User: How does this minibinder sit on its target, bacterial polyribonucleotide nucleotidyltransferase?

Target: MFIIGKLLETIAEPRKELSVYAPRITTVKVKPEKVRAVIGTGGKNIRQIVSETGVTIDVEDDGTVTIASSDLEASARAIAMVRWLTEDAEIGKIYRGTVKKVVDFGAFVEILPGTEGLLHISQLAKERVNKVTDIVNEGDEVIVKVLDVDKQGKIRLSRKDALGVEIND

Starting design: SDDDSDESEEERRRRKRRRFKRIYRKFWRIFMKIAKIIIKILKKLGLSEDEIIDILEDLYMAFQKLMRKIKIIIMS

Predicted complex (target, then binder):
């Protein structure tokens, strides 16, 4: 039975969509911290990529994403989905983020899957804030503006610069 | 039988997630203690607040990388 299955796969390969005759293997590199964004909670995102495009996709811990397909358009769509899921933060843009951890000097806020920035205590409110937990707690949603992204990719956020902004879905 | 196997697998994953959460809490407490010590030392050495925060962000990112590796091992 297993051998018969392999033979049927071989016979099905010479479709006109397979004019290149062999699966192409394309490698896309993403930052290691973005691997979770490609996979998604419970594998949701990677399964969606497979479901929508039919490609074979493998994601390594170092950020190497391998996409295999004999359909060039399917590969291109899968690559686009990976790039969308690994989008970088933009300076000046406002995000609805989730507070992941609170420390004495601020909060680490996830603004995109796999992307966290520092919301410094001085950026929590216009007034002086004594404790970070007076304004935000772990698990809270918070509207923040990206103030800066340094050359190492570290992101600095502000809540006070985003006060009164609503993000409508 | 497949349904029974799926339910057993779900229970196994729940136990592993609870175990990982306990391990994470312990490591986070250690991280917080280390971070406070590092802040005190760096302030005495005359580093600016921006320099200290930069170092602490690097440590936080390294901590998250370690936790990802531990999670993969536990959930395997």
């Amino acid at each position: 039975m297993f051998i018969i299955g392999k033979l049927l796969e071989t016979i099905a390969e010479p479709r006109k969509e397979l004019s290149v005759y062999a699966p192409r293997i394309t490698t896309v590199k993403v930052k290691p911290e973005k691997v979770r964004a490609v996979i998604g909670t419970g594998g949701k995102n990677i399964r969606q990529i497979v479901s929508e495009t039919g490609v074979t996709i493998d994601v390594e811990d170092d950020g190497t994403v391998t996409i295999a397909s004999s359909d060039l358009e399917a590969s291109a769509r899968a690559i686009a989905m990976v790039r969308w899921l690994t989008e970088d933060a933009e300076i000046g843009k406002i995000y609805r983020g989730t507070v992941k951890k609170v420390v004495d000097f601020g909060a680490f806020v996830e603004i995109l899957p796999g992307t966290e920035g520092l919301l410094h205590i001085s950026q929590l409110a216009k007034e002086r804030v004594n404790k970070v937990t007076d304004i935000v707690n772990e698990g809270d949603e918070v509207i923040v503006k990206v103030l800066d992204v340094d050359k190492q990719g570290k992101i600095r956020l502000s809540r006070k610069d985003a006060l009164g902004v609503e993000i409508n879905d | 039988s497949d349904d029974d196997s799926d339910e057993s697998e779900e229970e196994r994953r729940r136990r592993k997630r609870r175990r990982f959460k306990r391990i994470y809490r312990k490591f986070w407490r250690i991280f917080m203690k280390i971070a406070k010590i590092i802040i005190k030392i760096l302030k005495k050495l005359g580093l600016s607040e921006d320099e200290i925060i930069d170092i602490l962000e690097d440590l936080y990112m390294a901590f998250q990388k370690l936790m990802r590796k531990i999670k993969i091992i536990i959930m395997s």

Expert: It lays two helices over a site made mostly of strands. On helix 1, Y24, W28 and M32 cover target K101 and V103. On helix 2, I53, L56 and Y60 pack around target F105, H120 and F108, while D54, E57 and D58 form salt bridges with target K154 or R156. All structures and binding effects here are computed, not measured.

User: The first round makes W28->F and E57->L. What happens?

Expert: Computed binding goes up, and this becomes the template. F28 keeps tryptophan's contacts with target K101 and V103. L57 gives up the salt bridge to target R156 and the contact with F108, but still packs against L118 and K154, a spot that may prefer a nonpolar side chain. Binder F31 and A35 also gain contact with target F105. The edits share the credit.

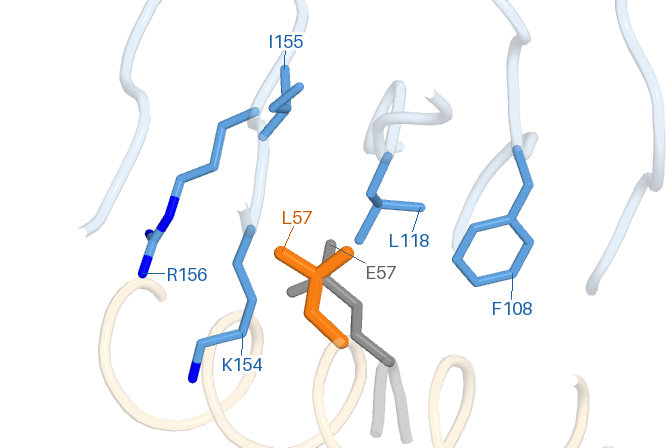
E57->L near target L118, K154 and R156, with the old side chain gray, the new one orange and target residues blue. Here and below, any dashes link polar atoms that lie close in one sampled model; only those that persist from model to model count as bonds in the text.

User: What about I53->V and Y60->F?

Expert: The variant is far inferior by the score, with no reliable placement. On helix 2, valine shortens the side chain lying against target H120 and R156, and phenylalanine lacks the hydroxyl that hydrogen-bonds to target E116. Either loss could matter.

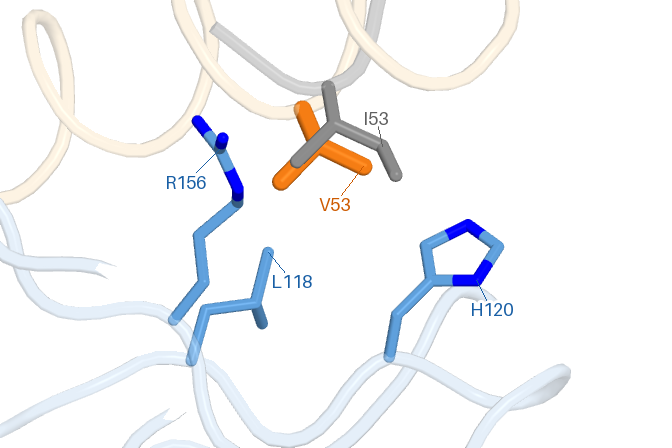
I53->V beside target L118, H120 and R156.

User: And K36->E, L57->F and D58->H?

Expert: Computed binding drops sharply, and the pose becomes uncertain. E36 puts a negative charge where lysine paired with target D104. H58 gives up aspartate's charge pairing with target K154, and F57 may be too bulky beside target L118.

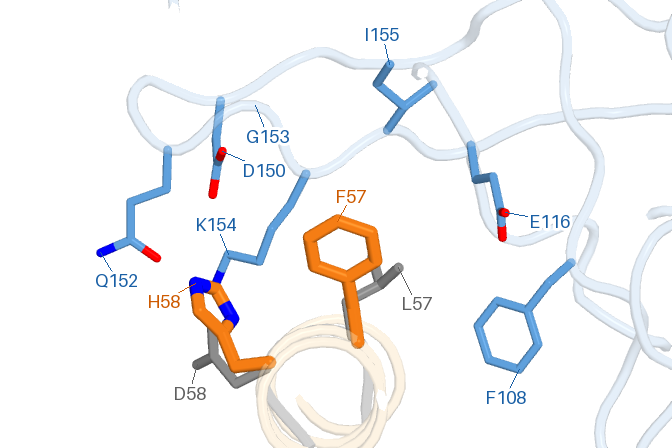
L57->F and D58->H near target F108 and K154, overlaid on the earlier pose.

User: Next are D6->N and S76->Q.

Expert: This design is superior by the score and becomes the template. Both positions lie in terminal loops, with no lasting target contact before or after. Binder R68 now rests on target P32, but the contacts don't explain how these edits help.

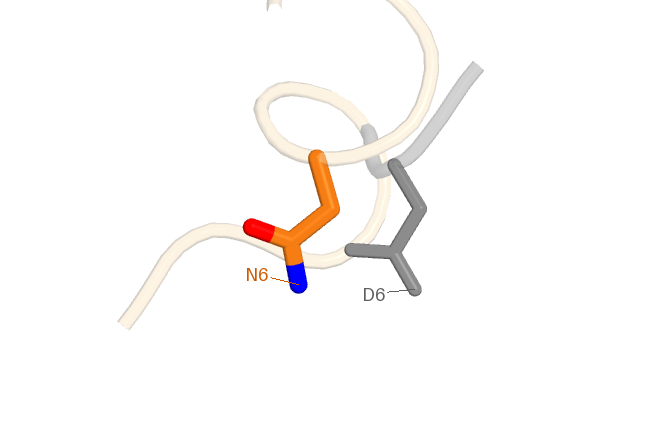
D6->N, with the old binder overlaid on the new pose and no target residue near enough to draw.

User: How do F27->L and M61->F fare?

Expert: Computed binding falls steeply, leaving no dependable pose. F27, on helix 1, has no regular target contact, though it may support the binder's fold. M61, on helix 2, lies against target K154, where a rigid ring might fit less easily than flexible methionine.

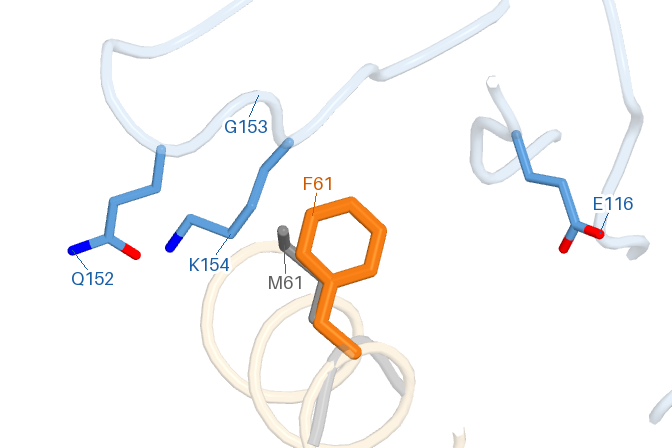
M61->F near target E116, Q152 and K154.

User: Suppose we make L57->E and M61->P.

Expert: By the score that is much inferior, and the binder has no clear placement. Both original residues pack against target K154. Glutamate brings charge back beside target L118, while proline probably distorts helix 2.

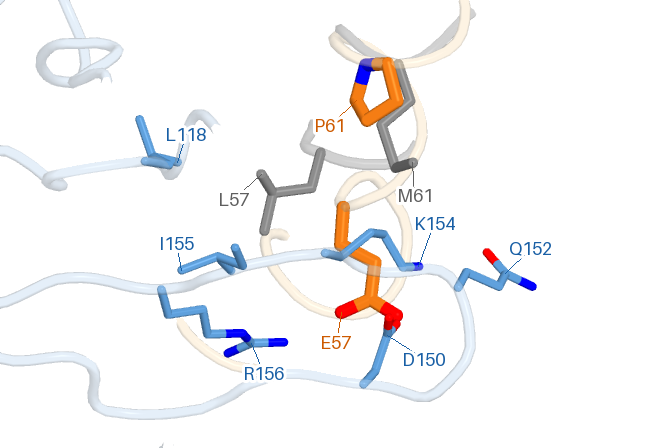
L57->E and M61->P near target L118 and K154, overlaid on the earlier pose.

User: What about I39->W with L57->E?

Expert: Computed binding goes down a long way, with no convincing pose. I39, on helix 1, packs against target F105, and tryptophan may crowd it. Glutamate again replaces the nonpolar contact with target L118, so the cause could be either edit.

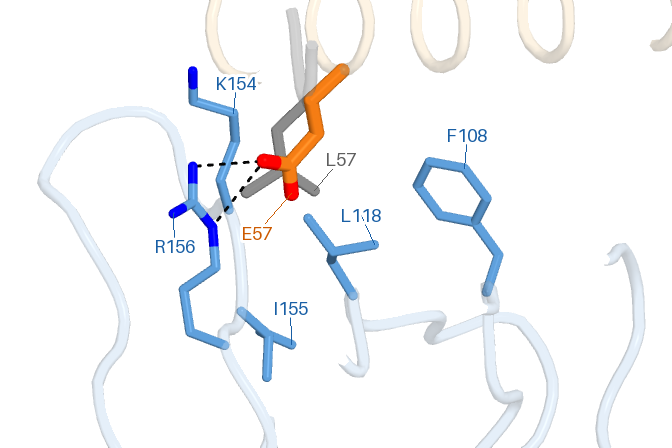
L57->E among target F108, L118, K154 and R156.

User: Now D50->Y, L56->M and Y60->M.

Expert: The result is far inferior by the score, and its position is unresolved. These helix 2 edits remove the charge that pairs D50 with target R156 and the hydroxyl that links Y60 to target E116. They also reshape the contact with target F105.

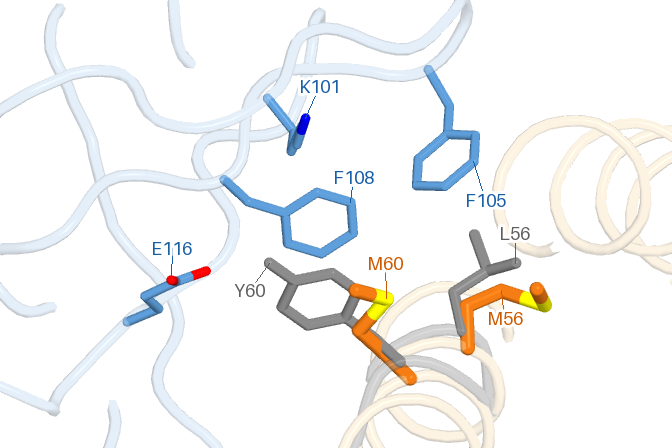
Y60->M and L56->M near target F105, F108 and E116, overlaid on the earlier pose.

User: And K36->H with L56->Y?

Expert: There is a large fall in computed binding, and no trustworthy pose. Histidine, mostly uncharged, is unlikely to keep lysine's salt bridge to target D104. Tyrosine may be too large for leucine's place against target F105.

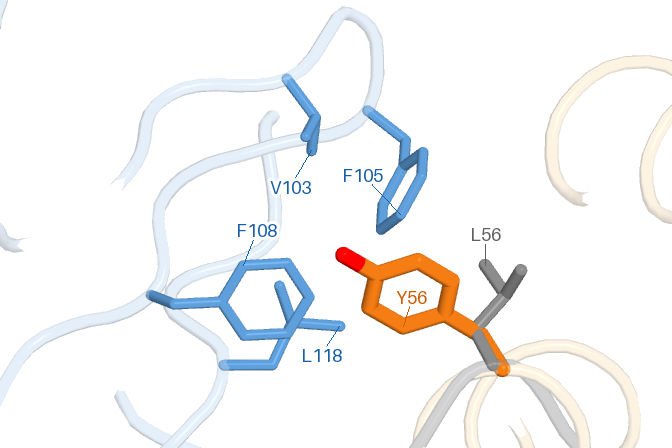
L56->Y near target V103, F105 and L118, overlaid on the earlier pose.

User: What do E49->T, L56->I and R68->Y do?

Expert: Computed binding is about unchanged, so the template stays. T49 loses the hydrogen bond to target S122 and only grazes H120, while Y68 loses target P32 and the salt bridge to E33. I56 still meets target F105. New contacts, from I53 to target L118 and a backbone hydrogen bond between D54 and target K154, may compensate.

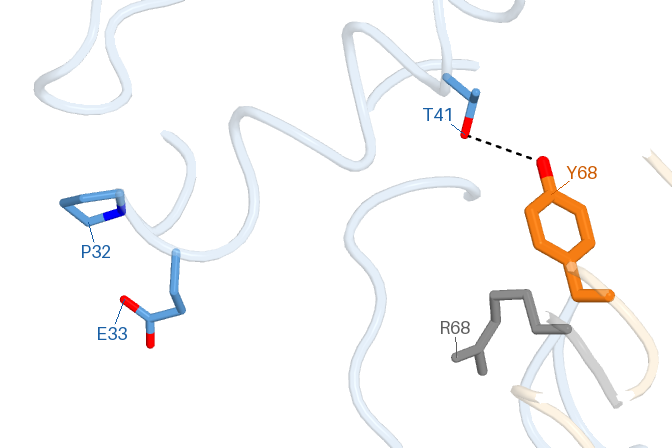
R68->Y near target P32 and E33.

User: How about K21->R and A35->G?

Expert: That pair is much inferior by the score. Both are on helix 1, and position 21 holds no target contact with either residue. Glycine lacks alanine's methyl group and scarcely reaches target F105. It also tends to loosen helices, making it the likelier cause, though it is not tested alone.

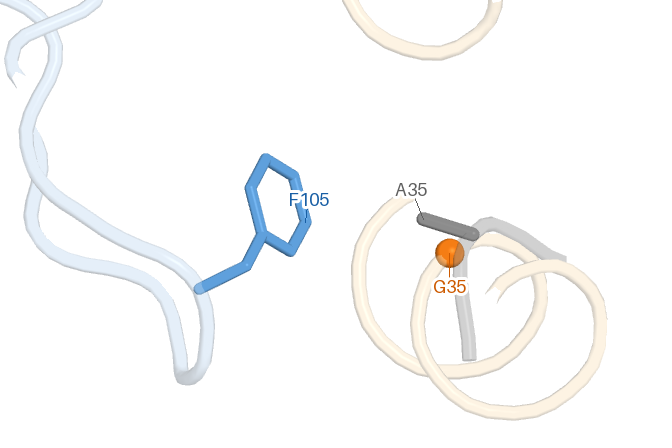
A35->G beside target F105.

User: Next, K36->H with L56->E.

Expert: It is roughly level by the score, and the template is kept. H36 hydrogen-bonds to target D104 in place of the salt bridge, and E56 still packs against target F105, although binder F31, A35 and E49 lose packing contacts. Since the K36->H variant with Y56 fares far worse, size may matter more than polarity at 56.

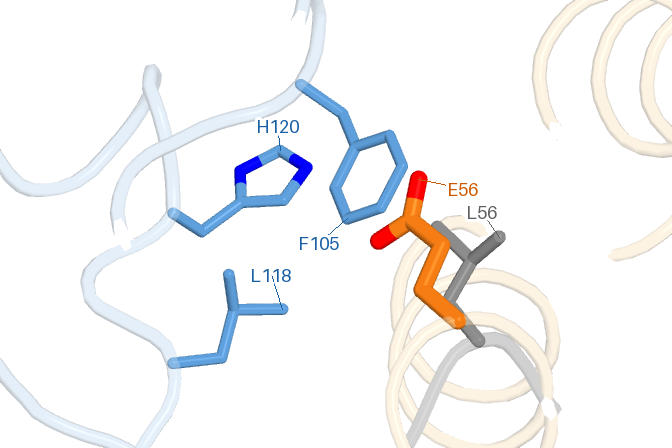
L56->E near target F105, L118 and H120.

User: What comes of E49->S and R68->Q?

Expert: Computed binding goes down heavily, and the pose is in doubt. The edits remove charges from residues that meet target H120 and S122, and P32 and E33. Yet T49 and Y68 are tolerated in an earlier round, so those contacts alone don't explain it.

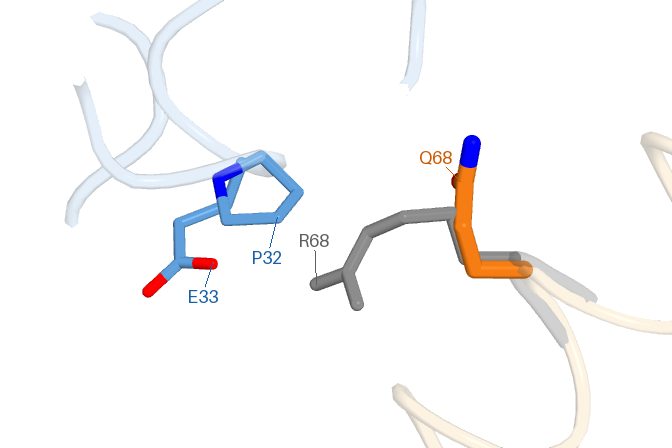
R68->Q near target P32 and E33, overlaid on the earlier pose.

User: And F28->W with L57->E?

Expert: Restoring these starting residues is far inferior by the score. W28 covers target K101 and V103 as F28 does, and E57 regains the salt bridge to target R156. However, binder F31, A35 and K36 lose their packing or salt bridge with target F108, F105 and D104, respectively. The pair seems to seat helix 1 less well.

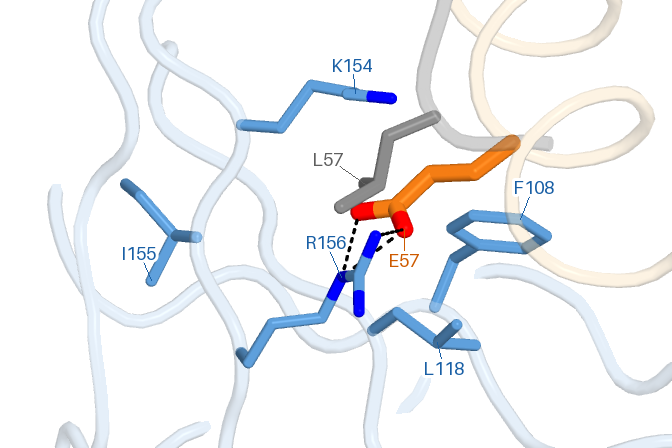
L57->E beside target L118, K154 and R156.

User: What about A35->W and D50->E?

Expert: Computed binding declines sharply, with no settled pose. Tryptophan probably overfills alanine's space against target F105. Glutamate keeps the charge of D50, but its extra length may upset the pairing with target R156.

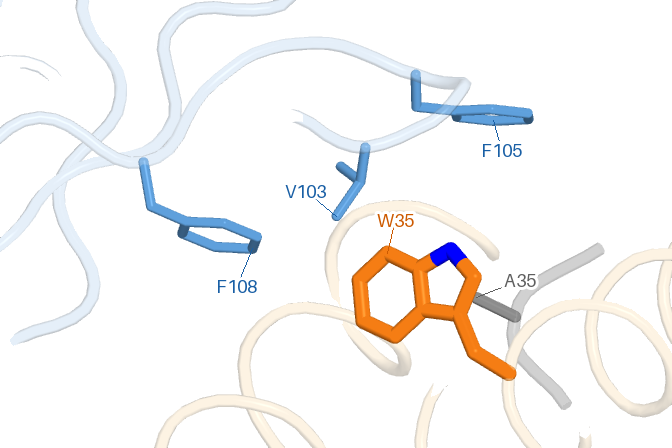
A35->W near target V103, F105 and F108.

User: Now M32->A, E51->Q and D58->S.

Expert: Computed binding goes up, making this the template. A32 only brushes target V103, where methionine packed, and position 51 has no regular target contact either way. S58 trades a salt bridge and packing with target K154 for a hydrogen bond. Less negative charge on helix 2 might help near target D150, but the contacts don't clearly explain the gain.

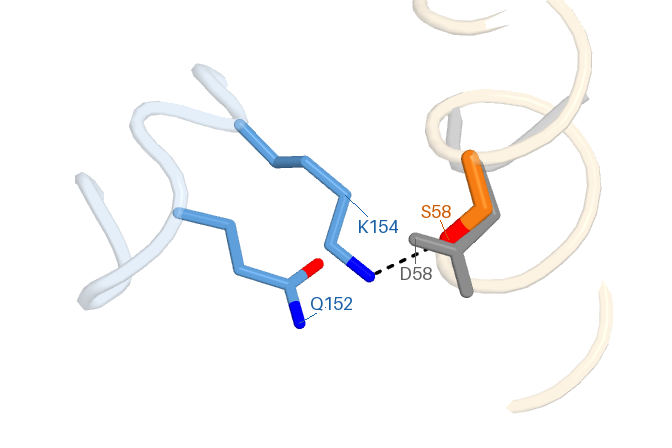
D58->S near target Q152 and K154.

User: How do L57->K and M61->Q do?

Expert: They are greatly inferior by the score, and no pose is reliable. Two nonpolar contacts with target K154 turn polar, and K57 adds a positive charge near target K154 and R156, which probably repel it.

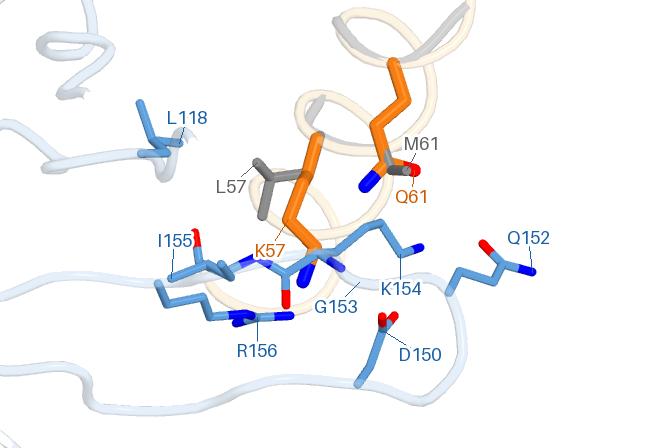
L57->K and M61->Q near target L118, K154 and R156, overlaid on the earlier pose.

User: And A35->M, E49->D and D54->M?

Expert: Computed binding is far lower, with the placement uncertain. M35 may crowd target F105, and the shorter D49 may not reach target S122. M54 removes a like charge near target D150, but also the salt bridge to K154.

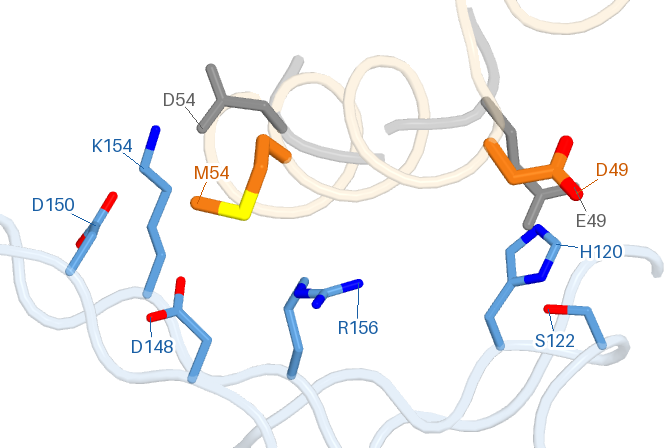
D54->M and E49->D near target H120, S122, D150 and K154.

User: Which design is best overall?

Expert: The template carrying D6->N, W28->F, M32->A, E51->Q, E57->L, D58->S and S76->Q. It is far superior to the start by the score, with a confidently predicted interface.

Final design: SDDDSNESEEERRRRKRRRFKRIYRKFFRIFAKIAKIIIKILKKLGLSEDQIIDILLSLYMAFQKLMRKIKIIIMQ

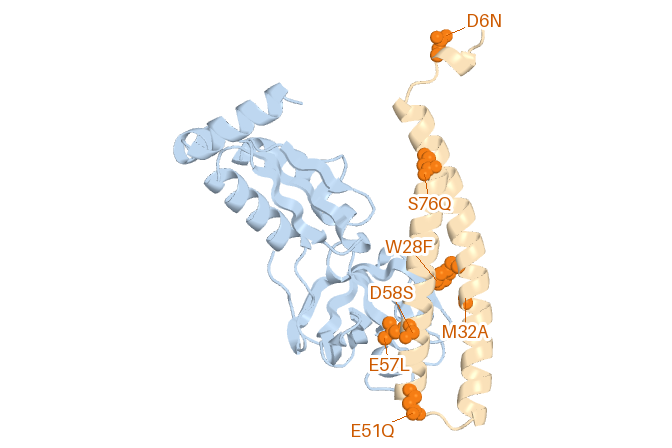
The final complex, with the target pale blue, the binder pale orange and changed side chains as orange spheres.

User: So what does this target want from a binder?

Expert: The predictions favor closely fitted nonpolar packing with polar partners around it, though grouped edits leave individual roles inferred.

On helix 1, they favor F28 against target K101 and V103, F31 against F108, and small A35 with I39 against F105. Position 36 suits a side chain that can bond to target D104.

On helix 2, they favor L57 against target L118 and K154, I53 against H120 and R156, M61 along K154, and a medium-sized residue at 56 against F105. Y60 offers target F108 a ring and E116 a hydroxyl. Acidic D50 and D54 pair with target R156 and K154, while serine suffices at 58.

The predictions argue against charge at 57, glycine or bulk at 35, large rings at 39, 56, 57 or 61, and proline within helix 2.